Client: The target is a helix-turn-helix domain-containing protein from Lactobacillaceae: MDDAEKYLRTRSQQDPEFASDYKQAKLNQQLGYAVWQLRNDMGLSVKDFAVKIGQTEQEVSAMEDGSKELTVKELAQIAEKTQRKINFQFS

The starting nanobody is: QVQLQESGGGLVQAGGSLRLSCAASGSIFSFDRMGWYRQAPGKQREFVAISGGKLTFYAGSVKGRFTISRDNAKNTVYLQMNSLEPEDTAVYYCNVKEGSDHYWGQGTQVTVSA

The predicted pose of the binder on its target:
């Protein structure tokens, strides 16, 4: 186990707020990847996708790299503008 | 299949700054995390800075002096190193983690003279 993994595990055990933030960051990254995949499936540049969903290029980039916390409202707007459906499950 | 190419290492006097770059080649990926590690002579490799989503983490010895950043459009990770100390002398490695897999660059030497 590398020392970064040990650090992350130990800190998560010691600090519930850090553990919560880390889980949120991983989820944001998963959602960002889903947005990136949607854009690439449509064959669109960041610029053209931004226009299509009514957002800036900076905002699209922040979604895709996981630095933005996407809301359900924002996901619904993306789905509407791209004529897609959202499905999710708890596992 | 991720190939990593580091650059920006060199010799610098104590108190100086360097910026390291790590470009990923191949297909665009969603990484679990990217980061920088270092290995000084006679020591085990240690993490320096990690980026995953919006969160960044630093080893205690570099916190406040080093800053990791990303340019996802270029698949590039940067390490800005300020207020360098002789103890920062090491080979610095770029790392990408995807699932349980680690991908490493060849390393770039950073030497900080007193």
């Amino acid at each position: 186990m590398d020392d970064a993994e040990k650090y992350l595990r130990t800190r998560s055990q010691q600090d519930p707020e850090f553990a919560s933030d880390y889980k949120q960051a991983k989820l944001n990254q998963q959602l960002g990847y889903a947005v990136w995949q949607l854009r690439n499936d449509m064959g669109l540049s960041v610029k053209d996708f931004a226009v299509k969903i009514g957002q800036t290029e900076q905002e699209v980039s922040a979604m895709e790299d996981g630095s933005k916390e996407l809301t359900v409202k924002e996901l619904a707007q993306i789905a509407e503008k791209t004529q897609r459906k959202i499905n999710f499950q708890f596992s | 299949q991720v190939q990593l190419q580091e650059s920006g290492g060199g010799l610098v006097q104590a108190g100086g700054s360097l910026r390291l770059s790590c470009a990923a080649s191949g297909s665009i990926f969603s990484f679990d995390r990217m980061g920088w590690y270092r290995q000084a002579p006679g020591k085990q490799r240690e993490f320096v800075a990690i980026s995953g989503g919006k969160l960044t983490f630093y080893a205690g010895s570099v916190k406040g002096r080093f800053t990791i950043s990303r340019d996802n459009a270029k698949n590039t990770v940067y390490l800005q190193m300020n207020s360098l100390e002789p103890e920062d002398t090491a080979v610095y490695y770029c790392n990408v983690k995807e699932g349980s897999d680690h991908y490493w660059g060849q390393g770039t030497q950073v030497t900080v003279s007193a």

Consultant: All structures and outcomes here are computed rather than measured, so real binding may differ.

Client: The first swap is I50L, in the binder's CDR2. How does it fare against the start?

Consultant: Ile50 has no known partners, since the start has no reliable placement on the target. The variant is predicted to fare worse. It cannot be placed either, so contacts offer no explanation. The start remains the reference, our best design so far.

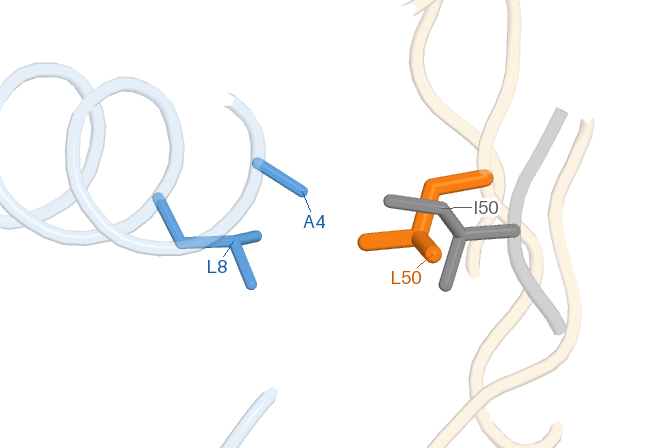
I50L beside target Ala4 and Leu8, with the old side chain gray, the new one orange and target residues blue. Here and below, any dashes link polar atoms that lie close in one sampled model; some don't hold up in repeat predictions, and the text doesn't count them.

Client: Would G52P, in the same unplaced CDR2, raise or lower binding?

Consultant: Raise it, by prediction, making this the reference. The binder now has a defined pose, with Pro52 against target Tyr22. Proline may stiffen the loop while giving that ring a surface to rest on.

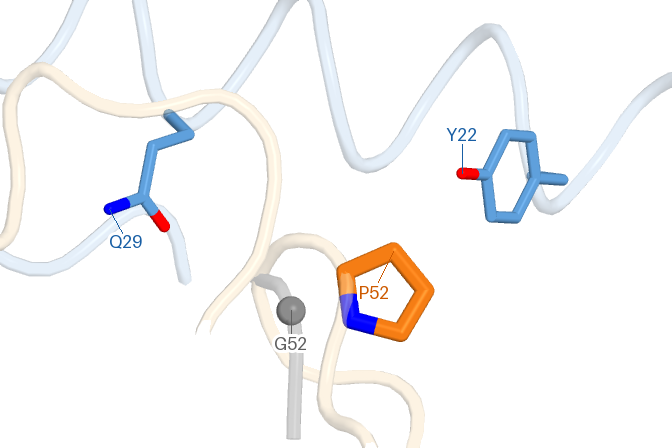
G52P with target Tyr22 and Gln29.

Client: Binder Tyr58, in CDR2, has no consistent target contact. Would Y58P help or hurt?

Consultant: It is expected to hurt. The pose becomes uncertain again, perhaps because proline distorts the supporting strand.

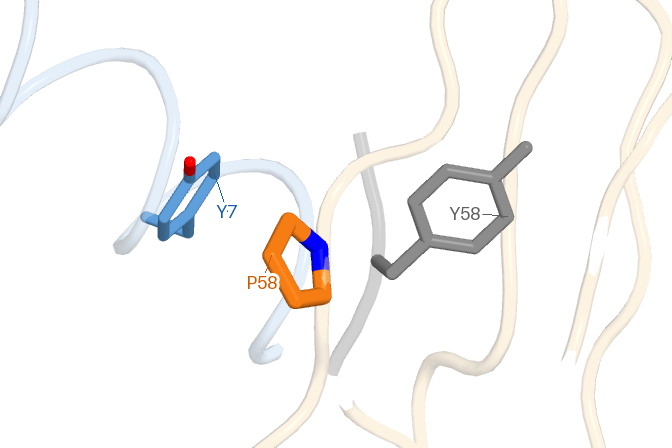
Y58P overlaid on the earlier design's pose, near target Tyr7.

Client: CDR2's Leu55 lies against target Asp21, Tyr22 and Ala25. Is L55Y tolerated?

Consultant: No, predicted affinity falls. No reliable pose remains, so tyrosine may be too bulky for this helix face.

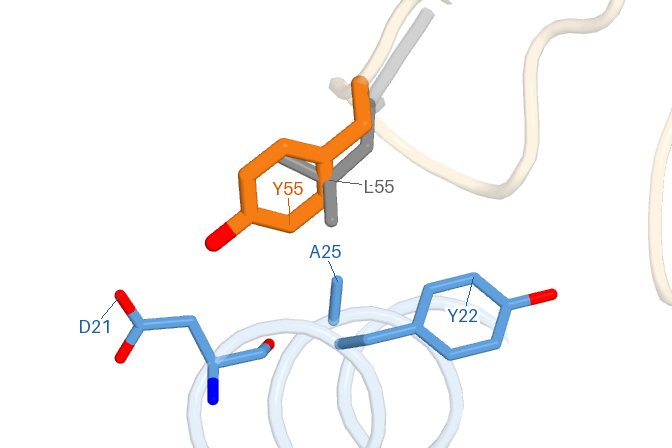
L55Y with target Asp21, Tyr22 and Ala25.

Client: In CDR1, Phe29 makes a backbone hydrogen bond to target Gln29, and Ser30 touches target Tyr33. CDR2's Gly53 grazes target Ala25 and Gln29. How does F29M+S30D+G53T fare?

Consultant: About equally in the predictions, so the reference stays. Met29 meets target Tyr33, Trp36 and Glu64, Asp30 hydrogen-bonds to that tyrosine, and Thr53 meets target Tyr22, Ala25 and Lys26. Losing the Gln29 bond and binder Arg33's contact with target Leu8 may offset these gains.

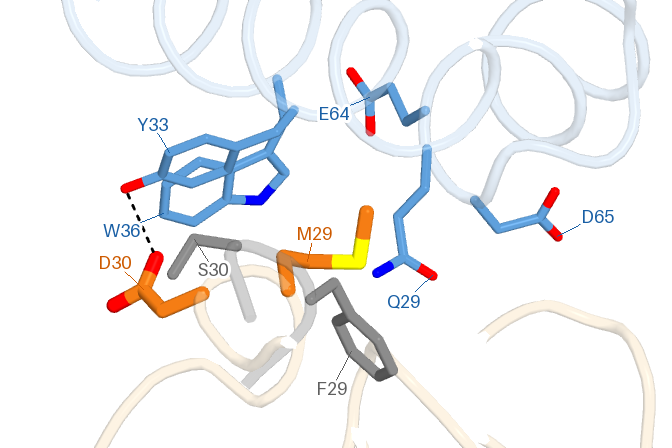
F29M+S30D with target Gln29, Tyr33, Trp36 and Glu64.

Client: CDR1's Ser27 grazes target Tyr33, which Ser30 also touches. CDR2's Lys54 lies along target Asp65 to Ser67, forming a salt bridge with Asp65. Would S27P+S30R+K54R raise or lower binding?

Consultant: It is predicted to raise it, and all three carry forward. Pro27 rests on target Trp36, Arg30 on target Tyr33, and Arg54 on target Ser67, without the salt bridge. No single swap can take the credit.

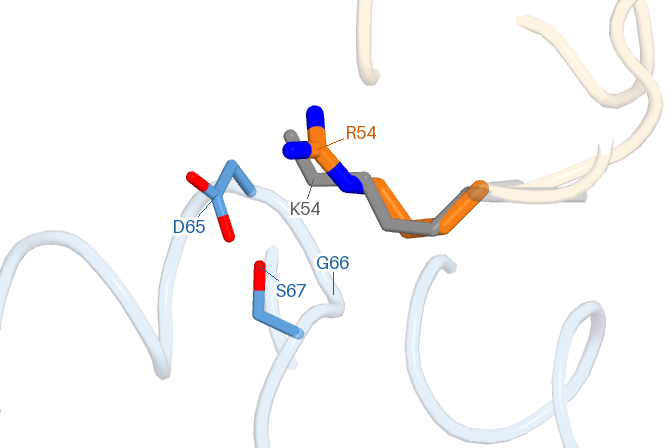
K54R with target Asp65, Gly66 and Ser67.

Client: CDR3's His102 just reaches target Asp2 and Glu5. Would H102R help or hurt?

Consultant: Neither, as modelled, and it is dropped. Arginine forms salt bridges with both, but these may barely repay the cost of displacing water.

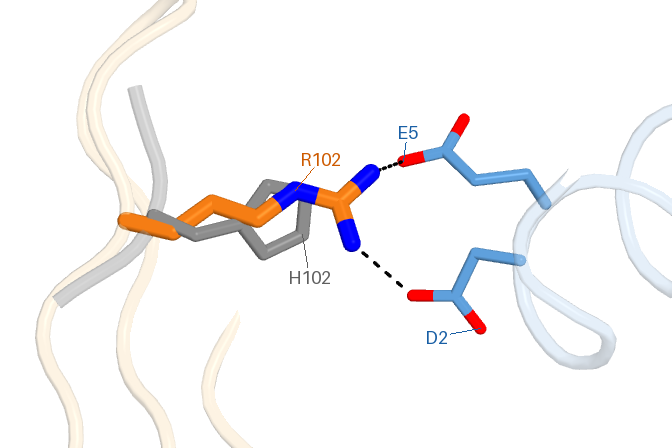
H102R with target Asp2 and Glu5.

Client: Binder Phe29 now touches target Tyr33, Trp36, Glu64 and Asp65. Is F29W tolerated?

Consultant: Yes, with predicted affinity about unchanged, so Phe29 stays. Tryptophan keeps the aromatic partners and the backbone bond to target Gln29 but leaves both acids, suggesting those contacts matter little.

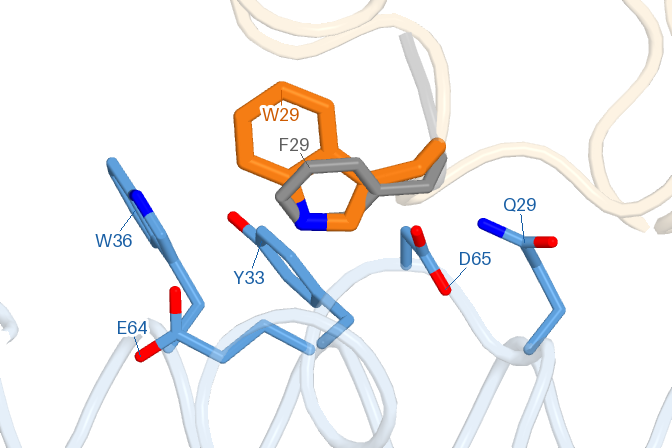
F29W with target Gln29, Tyr33, Trp36, Glu64 and Asp65.

Client: CDR2's Phe57 sits against target Tyr7, Leu8 and Phe18. How does F57Q fare?

Consultant: About equally, by prediction, and it is not kept. Glutamine loses target Leu8 but hydrogen-bonds to target Tyr7 and Arg11, plausibly an even trade.

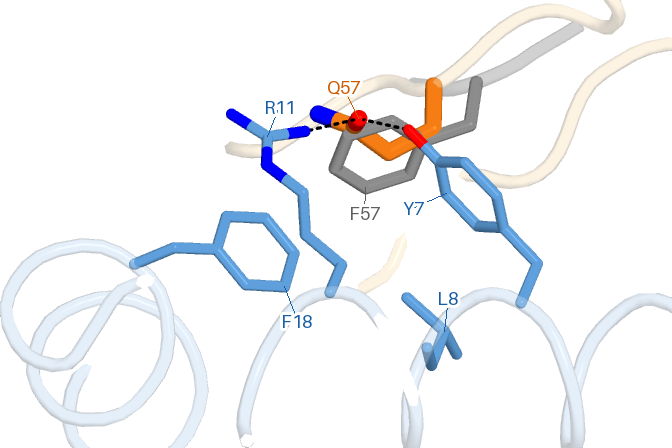
F57Q with target Tyr7, Leu8, Arg11 and Phe18.

Client: Would F57Y, at that same patch, raise or lower binding?

Consultant: A rise is expected, and this becomes the reference. Tyr57 contacts target Tyr7, Phe18 and Tyr22, while binder Leu55 gains target Asp21 and Ala25, and binder Arg70 bonds to target Gln29. A ring with a polar tip may seat the loop better among these aromatics.

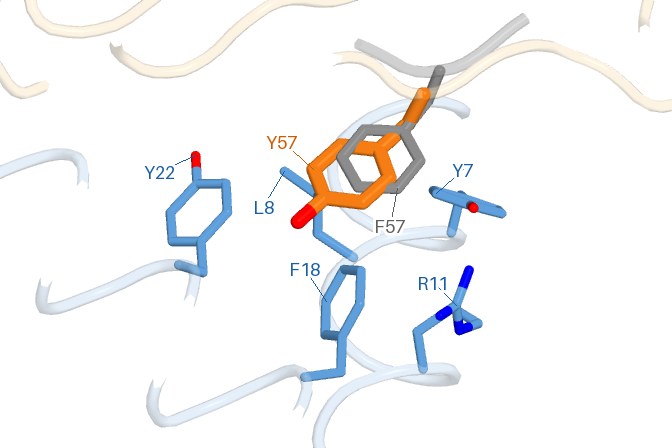
F57Y with target Tyr7, Leu8, Phe18 and Tyr22.

Client: Binder Arg54 now has a salt bridge with target Asp65. Would R54S help or hurt?

Consultant: Neither, the predictions say, so Arg54 stays. Serine touches target Ser67 instead, suggesting that bridge is dispensable.

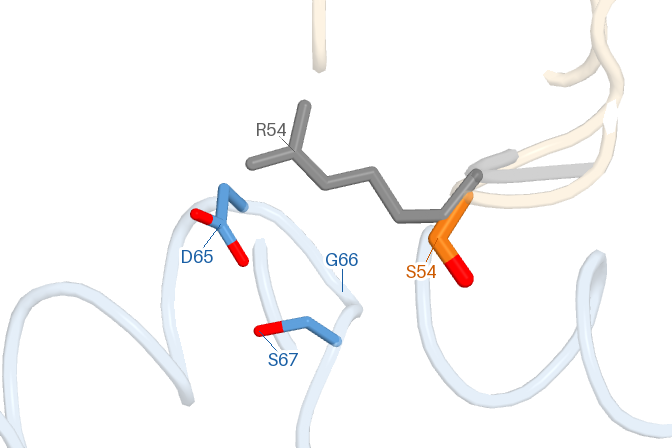
R54S with target Asp65, Gly66 and Ser67.

Client: CDR1's Asp32 leans on target Lys26. Is D32G tolerated?

Consultant: Yes, predicted affinity even improves, giving a new reference. Binder Gly32 and Arg30 gain backbone bonds to target Gln29. Arg30 also reaches target Trp36 and pairs with target Asp65, while binder Phe29 leaves the aromatics. Removing the side chain probably lets the loop settle differently.

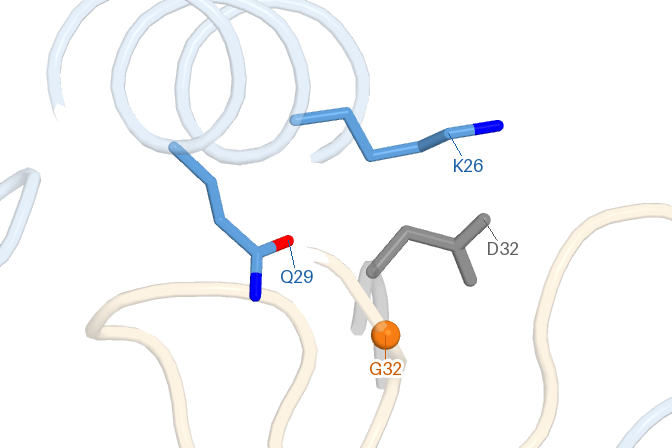
D32G with target Lys26 and Gln29.

Client: Binder Arg54 now hydrogen-bonds to target Ser67. How does R54M fare?

Consultant: Far worse, as modelled. Methionine touches that serine without bonding, binder Arg30 and Asn72 lose target Asp65, and Arg30 loses its backbone bond. Since serine is tolerated in the earlier variant, the cause may be lost polarity or the changed background rather than charge alone.

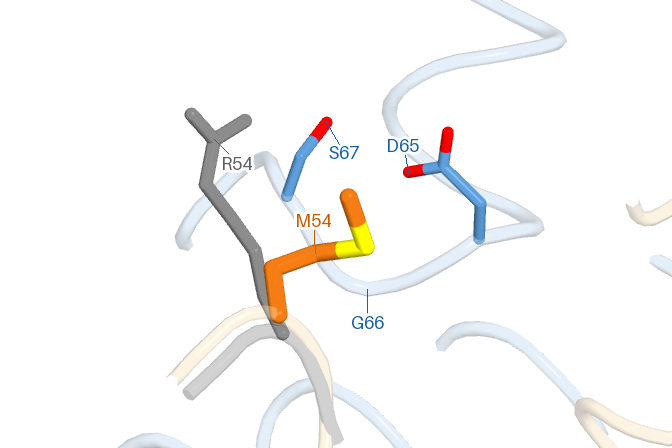
R54M with target Asp65, Gly66 and Ser67.

Client: CDR1's Arg33 forms a salt bridge with target Glu5. Would R33L raise or lower binding?

Consultant: It is predicted to lower it sharply. Leucine meets target Leu8 and Tyr22, the pose shifts, and binder Arg30 loses target Trp36 and Asp65. The Glu5 bridge may hold the binder in register.

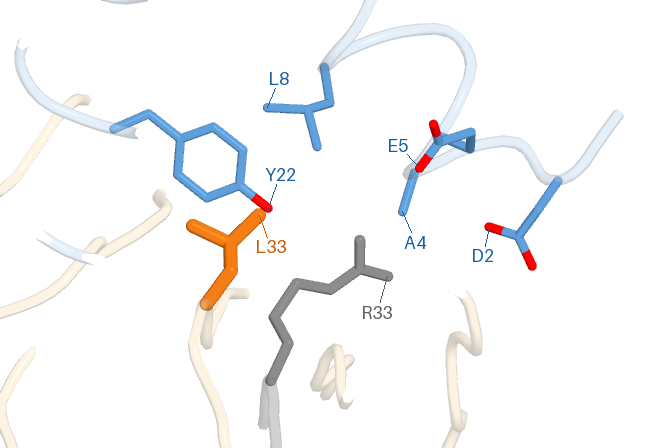
R33L with target Glu5, Leu8 and Tyr22.

Client: Binder Arg30 engages target Gln29, Tyr33, Trp36 and Asp65. Would R30K help or hurt?

Consultant: It is expected to hurt badly. Lysine keeps only target Tyr33, and binder Asn72 loses target Asp65. Charge alone seems insufficient; arginine's flat tip can combine ring packing with several hydrogen bonds.

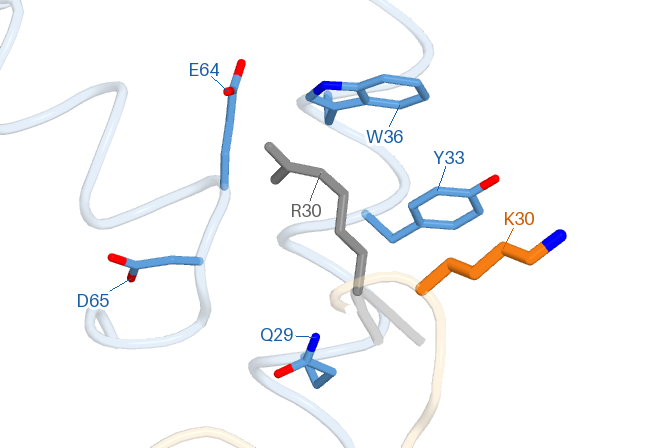
R30K with target Gln29, Tyr33, Trp36 and Asp65.

Client: CDR1's Phe31 rests on target Tyr33. Is F31H tolerated?

Consultant: Yes, computed affinity is about unchanged, and the reference stays. Histidine keeps that contact, so a smaller ring apparently suffices.

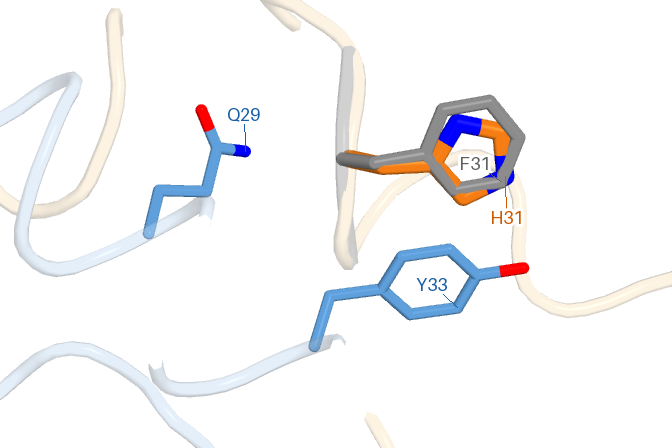
F31H with target Gln29 and Tyr33.

Client: Binder Phe29 and Gly32 make backbone bonds to target Gln29, and binder Leu55 touches target Asp21 and Ala25. How does F29Y+G32A+L55F fare?

Consultant: Far worse in the predictions, with no dependable pose. Crowding at binder position 32 or 55 is plausible, but the swaps cannot be separated.

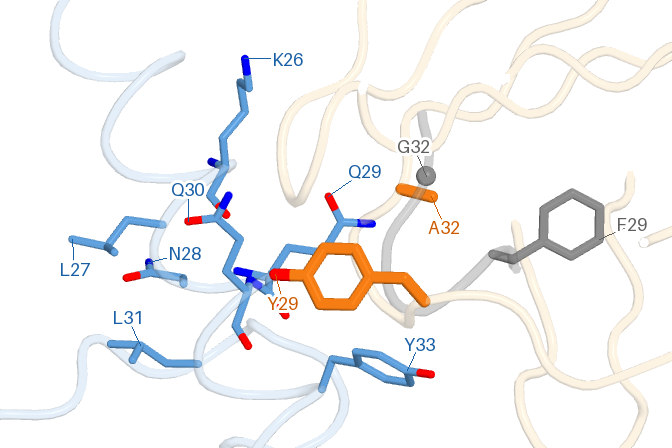
F29Y+G32A overlaid on the earlier design's pose, near target Lys26, Gln29 and Tyr33.

Client: Would R30Y, replacing the arginine that spans target Gln29, Tyr33, Trp36 and Asp65, raise or lower binding?

Consultant: Lower it, by prediction. Tyrosine keeps the first three partners, hydrogen-bonds to target Trp36 and adds target Glu64. However, neither it nor binder Asn72 holds target Asp65, which may explain the drop.

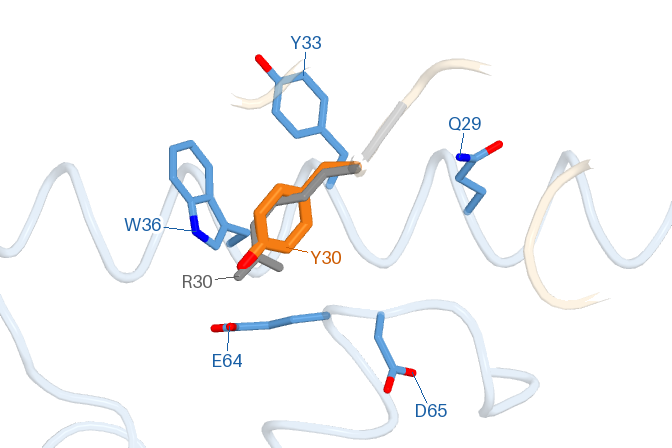
R30Y with target Gln29, Tyr33, Trp36, Glu64 and Asp65.

Client: Binder Gly32 bonds to target Gln29, binder Pro52 meets target Tyr22, and binder Tyr57 covers target Tyr7, Leu8 and Phe18. Would G32N+P52A+Y57S help or hurt?

Consultant: It is modelled to hurt greatly. Asn32 keeps its bond, but binder Phe29 and Arg30 lose theirs to target Gln29. Ala52 only brushes the target, and Ser57 bonds to target Tyr7 and Arg11 while packing less. Lost packing may contribute, though no swap is isolated.

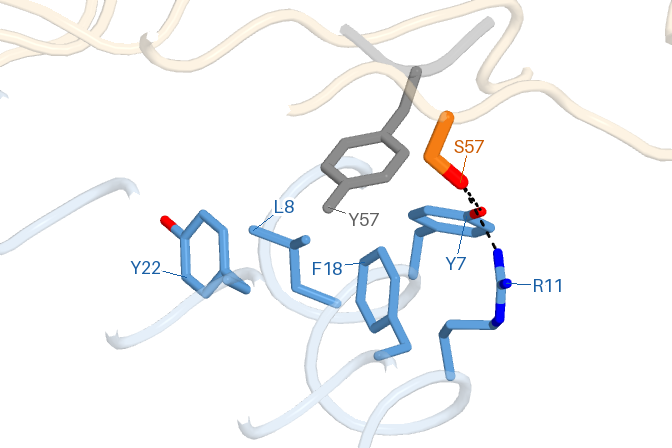
Y57S with target Tyr7, Leu8, Arg11 and Phe18.

Client: Which design is best overall?

Consultant: The one carrying S27P+S30R+D32G+G52P+K54R+F57Y, predicted to be far better than the start and to have a well-defined interface: QVQLQESGGGLVQAGGSLRLSCAASGPIFRFGRMGWYRQAPGKQREFVAISPGRLTYYAGSVKGRFTISRDNAKNTVYLQMNSLEPEDTAVYYCNVKEGSDHYWGQGTQVTVSA

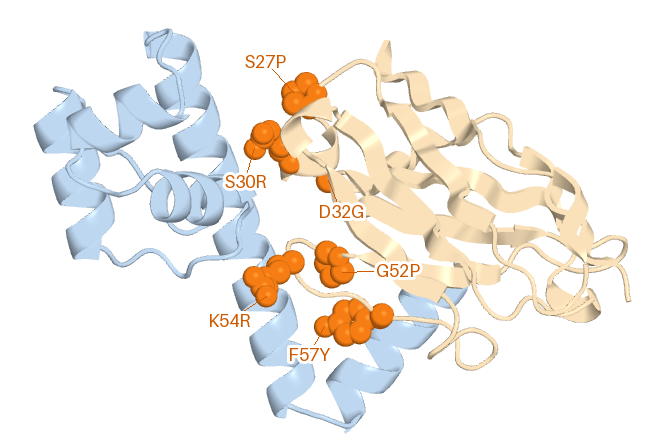
The final complex, with the target pale blue, the binder pale orange and changed side chains as orange spheres.

Client: What does this target want from a binder?

Consultant: The predictions favor a CDR1 whose backbone bonds to target Gln29, helped by glycine at 32. They favor arginine at binder position 30, spanning target Tyr33, Trp36 and Asp65, and at 33, pairing with target Glu5. In CDR2, they favor Pro52 on target Tyr22, a polar residue at 54 near target Ser67, Leu55 against the helix, and Tyr57 on the patch around target Tyr7 and Phe18. Binder Ile50, against target Ala4 and Leu8, is best kept.

Binder positions 29 and 31 each tolerate another ring, and extra salt bridges from 102 bring no predicted gain. The predictions disfavor lysine or tyrosine at 30, leucine at 33, methionine at 54, proline at 58 and probably any bulky ring at 55.